Mutations of a minibinder against a Daphnia carinata phosphatase

The target was dual specificity protein phosphatase 23-like isoform X2 from Daphnia carinata.

Target sequence: MCSTTPKNFSWLEDGKIAALAFPDKREDLEFLANHGIRYLVTLTKELKPNTEEVPALIVVNICVDDYCTFTMEQVQQFIGICEKALEENQGVAVHCRAGIGRTGTLLACYLCLLVLTPQPVGTCLNS

Starting binder: QSSFEELKEIKKEYVMSVVENMFEHEIENADEEEREKLERQLEKDKKLLSEVFEVLAEERYARNQ

All structures and binding effects were computed, and none of the binders was made or assayed.

(1) The starting binder, the first incumbent, received E26R/L49M. Binder E26 had hydrogen-bonded to the backbone of target I100 and G101, while L49 lay against target T105, A108 and C109. Predicted binding was essentially unchanged. R26 only grazed the target, and M49 exchanged T105 for C112. The hydrogen bonds seemed dispensable here, unless methionine compensated.

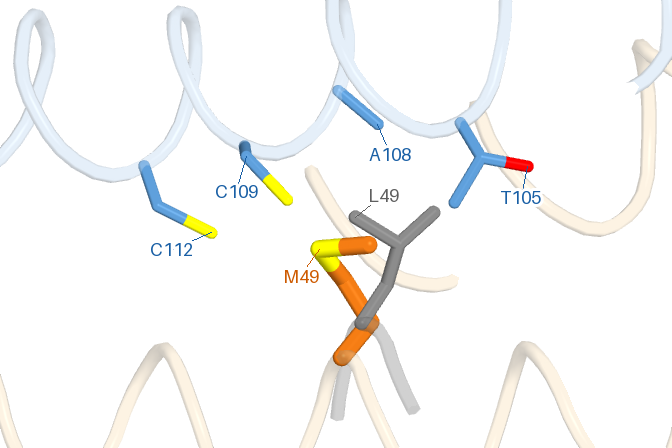
L49M beside target T105, A108, C109 and C112, with the old side chain gray, the new one orange and the target's residues blue. Here and below, any dashes link polar atoms that lie close in one sampled model; the text goes by what most predictions agree on, which may be fewer bonds.

(2) V15I/M22I/L56Y altered three hydrophobic residues, which had touched target A108/L111/C112, I100/G104 and I79/C112/L113, respectively. The modelled interface neither improved nor deteriorated. I15 kept valine's partners, whereas I22 retained only G104 and Y56 only I79, suggesting some tolerance for thinner packing.

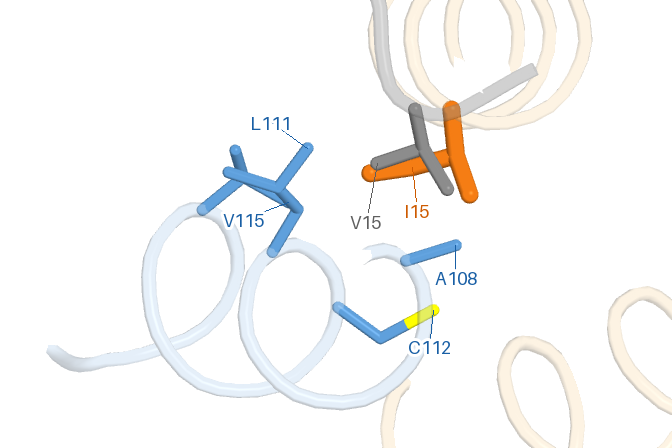
V15I with target A108, L111, C112 and V115.

(3) L48R/A57Q/R60F changed binder helix 2. L48 had contacted target F70, M72 and V75; A57 and R60 met target L116, and R60 formed a salt bridge with target E83. This design was a comparable predicted binder. The salt bridge disappeared, but R48 rested on M72 and hydrogen-bonded to the F70 backbone, its aliphatic stem perhaps partly replacing leucine.

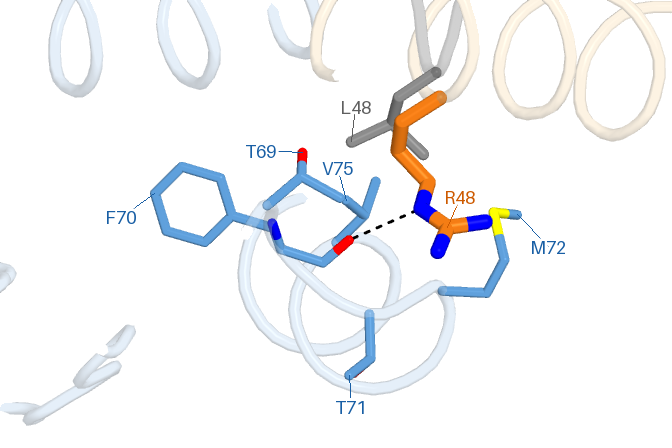
L48R with target F70, M72, V75 and neighbors.

(4) In L48Y/E51R, the same leucine was replaced along with a glutamate that had skimmed target M72. The modelled interface deteriorated. The binder could not be placed reliably, leaving no contacts to explain the result.

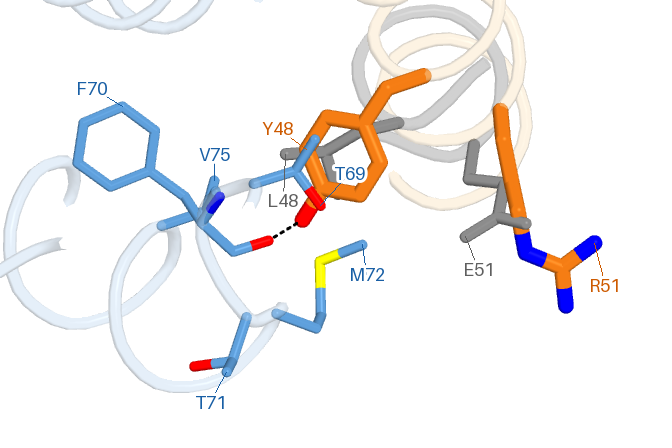
L48Y/E51R with target F70, M72, V75 and neighbors.

(5) H25I/D45N replaced a histidine without a stable partner and an aspartate hydrogen-bonded to target T69 and T105. Predicted binding held level. I25 reached target I100, and N45 preserved both hydrogen bonds, which apparently did not require a negative charge.

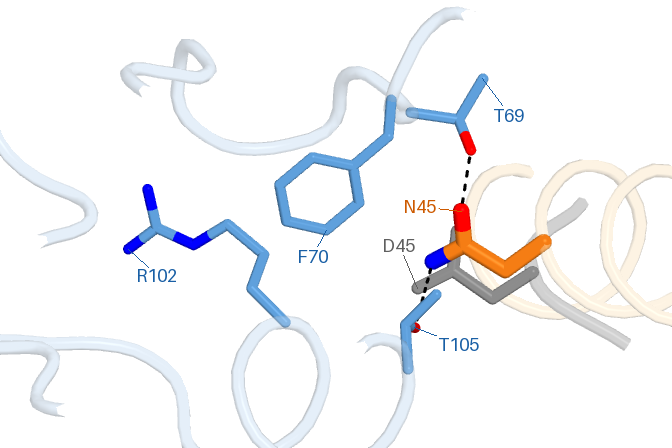
D45N with target T69, F70, R102 and T105.

(6) Before Y14F/L56Q, binder Y14 had brushed target L111, and L56 had lain against target I79, C112 and L113. The design matched the incumbent in predicted binding. F14 settled against L111, while the polar Q56 kept only I79, so a gain and a loss in packing may have cancelled.

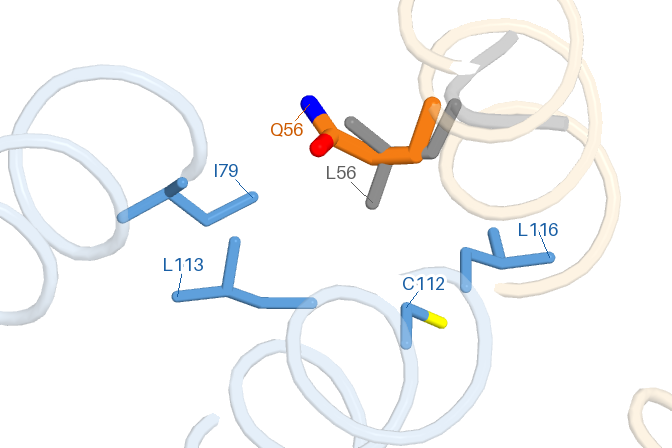
L56Q with target I79, C112, L113 and L116.

(7) K37Y/D45P replaced a lysine resting on target Y67 and the aspartate bonded to target T69 and T105. Modelled binding changed little. Y37 left Y67 and just reached target I100; P45 touched T105 without hydrogen bonds. Although proline usually strains helices, it was tolerated, suggesting that those bonds were not essential.

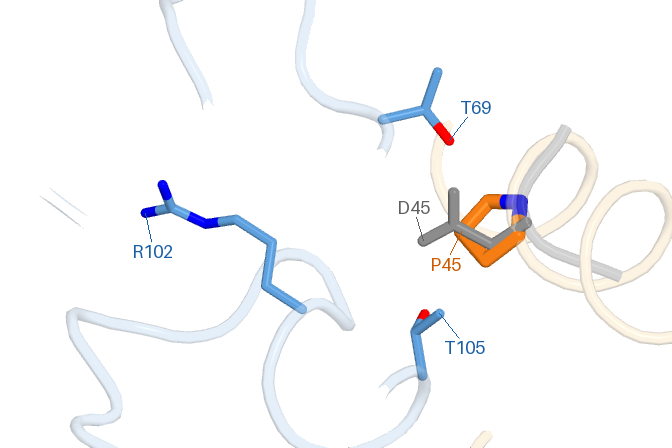
D45P with target T69, R102 and T105.

(8) V15M/A57K lengthened side chains facing target A108/L111/C112 and L116, respectively. No clear change in binding was predicted. Both kept their partners, probably helped by their flexibility, although binder K11 lost its hydrogen bond to the target V115 backbone and binder V18 left L111.

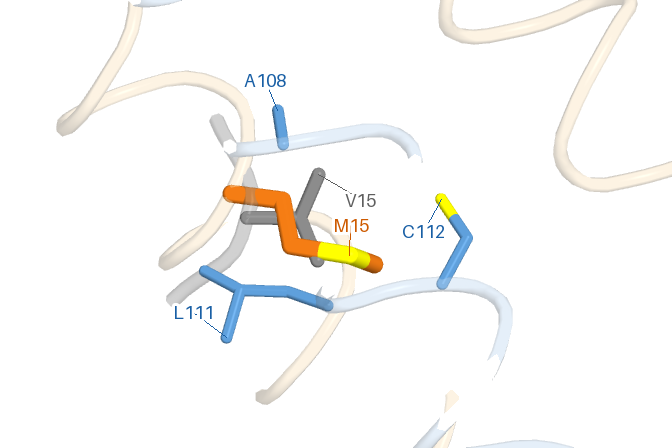
V15M with target A108, L111 and C112.

(9) Y14N/F53W exchanged the tyrosine near target L111 and a phenylalanine lying on target C112 and L116. The modelled interface was about as good as before. N14 had no persistent partner, and W53 added target V115 while binder K11 lost its hydrogen bond there. The site appeared to accept a larger ring.

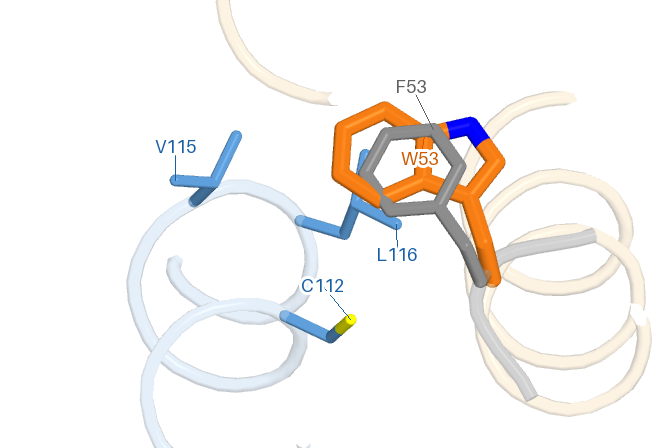
F53W with target C112, V115 and L116.

(10) E26I/L48A removed the glutamate bonded to the target I100/G101 backbone and the leucine against target F70, M72 and V75. The result was a poorer predicted binder. No dependable binding geometry emerged. Weakening two separate attachment points was a plausible cause, but no contacts were available to confirm it.

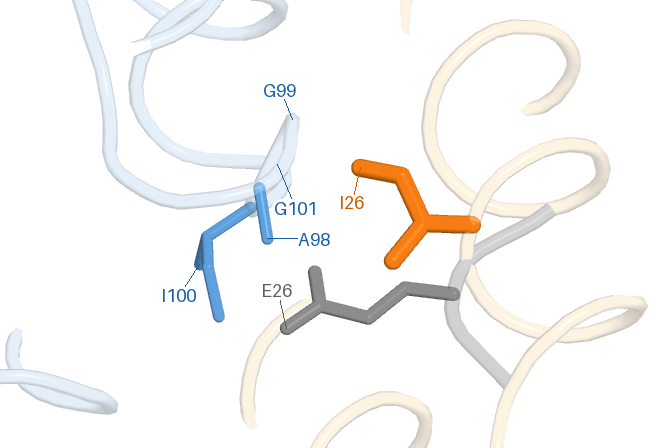
E26I with target A98, G99, I100 and G101.

(11) V19L/R60E changed a helix 1 valine touching target T105 and the helix 2 arginine that met target E83 and L116. The pair was predicted to boost binding greatly, and this design became the incumbent. L19 additionally reached target A108, binder L49 shifted from T105 to target C112, and E60 touched target T117 with no salt bridge. Leucine may have filled the space along the target helix better, although neither mutation was examined alone.

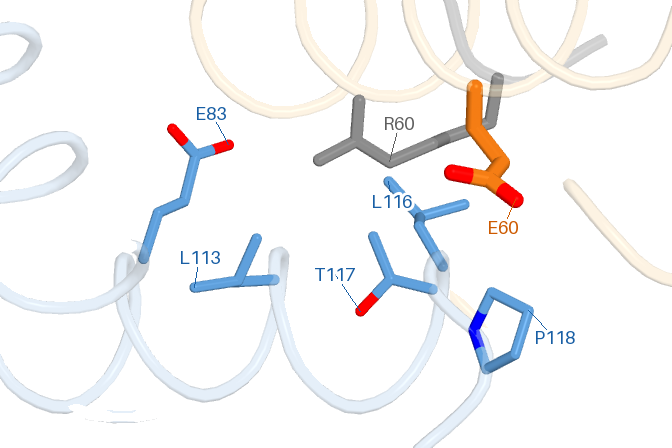
R60E with target E83, L113, L116, T117 and P118.

(12) L48A/V52L shortened one side chain and enlarged another a helical turn away. Both had touched target M72 and V75, with L48 also on target F70 and V52 on target C109. The modelled interface deteriorated sharply. A48 made no lasting contact, L52 lost M72, and binder K44 left target T69. Alanine was probably too short for this patch, consistent with design 10, though V52L may have contributed.

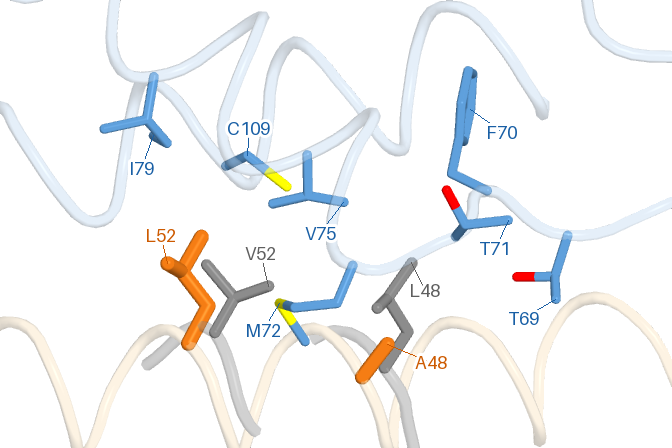
L48A/V52L with target F70, M72, V75, C109 and neighbors.

(13) Y14E/D45S/V55M involved both helices. In the incumbent, Y14 touched target V115, D45 hydrogen-bonded to target T69 and T105, and V55 had no regular partner. This design was a better predicted binder and was carried forward. E14 made no stable contact, S45 kept both hydrogen bonds, and M55 reached target M72 and Q76. Methionine's added packing was a likely contributor, but could not be separated from the other mutations.

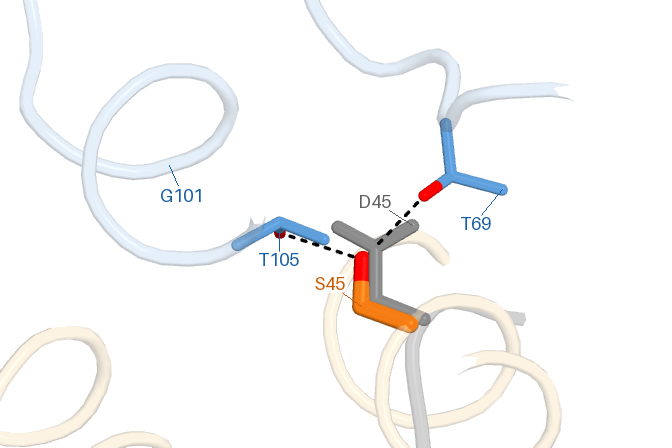
D45S with target T69, G101 and T105.

(14) E26R/L38M/E51D altered residues that had contacted target G99/I100, Y67 and, marginally, M72. The combination was predicted to diminish binding. M38 and D51 retained their contacts, but R26 lost G99 and the hydrogen bond to the I100 backbone, and binder M22 also left I100. Backbone amides may suit a carboxylate better than arginine, yet E26R was tolerated in design 1, so context or the accompanying mutations probably mattered.

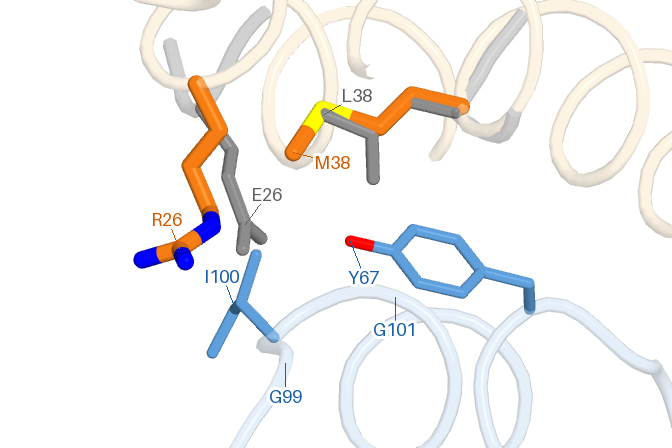
E26R/L38M with target Y67, G99, I100 and G101.

(15) Before F53V/E54D/E59R, binder F53 had covered target C112 and L116, E54 had no consistent partner, and E59 lay near the like-charged target E83. A poorer predicted binder resulted. R59 formed a salt bridge with E83, but V53 lost C112. Binder K11 lost its hydrogen bond, and binder V15 lost target L111 and V115. Removing the aromatic ring may have outweighed the improved charge pairing.

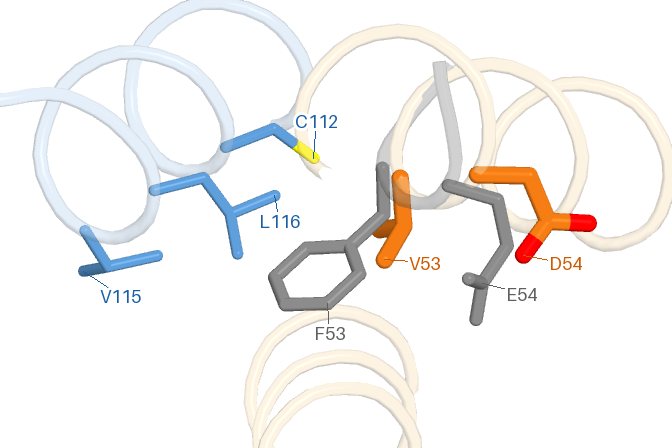
F53V/E54D with target C112, V115 and L116.

(16) L49I/E51P replaced a leucine against target A108, C109 and C112 and the glutamate at the edge of target M72. The modelled interface deteriorated. I49 no longer reached C112, although P51 gained firmer contact with M72. Isoleucine's branching near the backbone, helix strain from proline, or both could have been responsible.

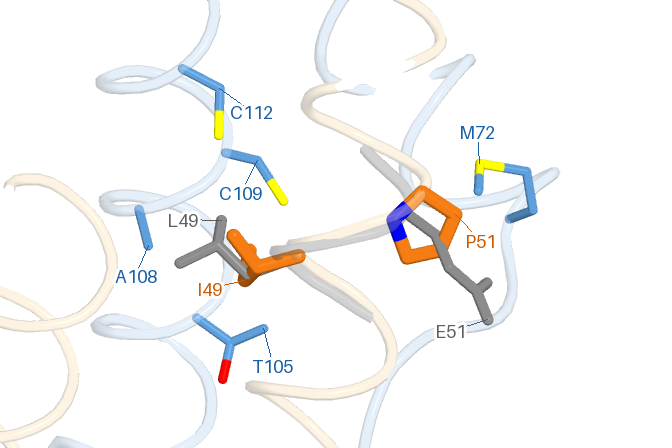
L49I/E51P with target M72, T105, A108, C109 and C112.

The best design was design 13, which carried Y14E/V19L/D45S/V55M/R60E. It was a far better predicted binder than the start, with a confidently modelled interface.

Final binder: QSSFEELKEIKKEEVMSVLENMFEHEIENADEEEREKLERQLEKSKKLLSEVFEMLAEEEYARNQ

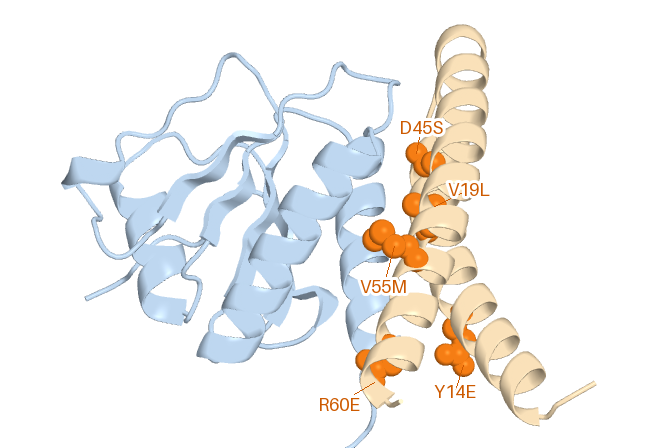
The final complex, with the target pale blue, the binder pale orange and the mutated side chains as orange spheres.

The predictions favored a broad hydrophobic face spanning both binder helices. Binder V15, L19, L49 and F53 covered the target helix from A108 to L116, while binder L48, V52, M55 and L56 covered target M72, V75, Q76 and I79. Both improved designs included a longer nonpolar side chain, leucine at 19 or methionine at 55. Polar contacts completed the interface: binder K11 and E26 bonded to the target backbone, and serine, aspartate or asparagine at binder position 45 could engage target T69 and T105, though even proline was tolerated there. A salt bridge to target E83 was neither necessary nor sufficient for a predicted gain. Because mutations always came in groups, the cautions remain inferences: the predictions favored keeping leucine at binder positions 48 and 49, an aromatic ring at 53 and, less clearly, glutamate at 26, and avoiding alanine or tyrosine at 48, valine at 53, and isoleucine at 49 combined with proline at 51.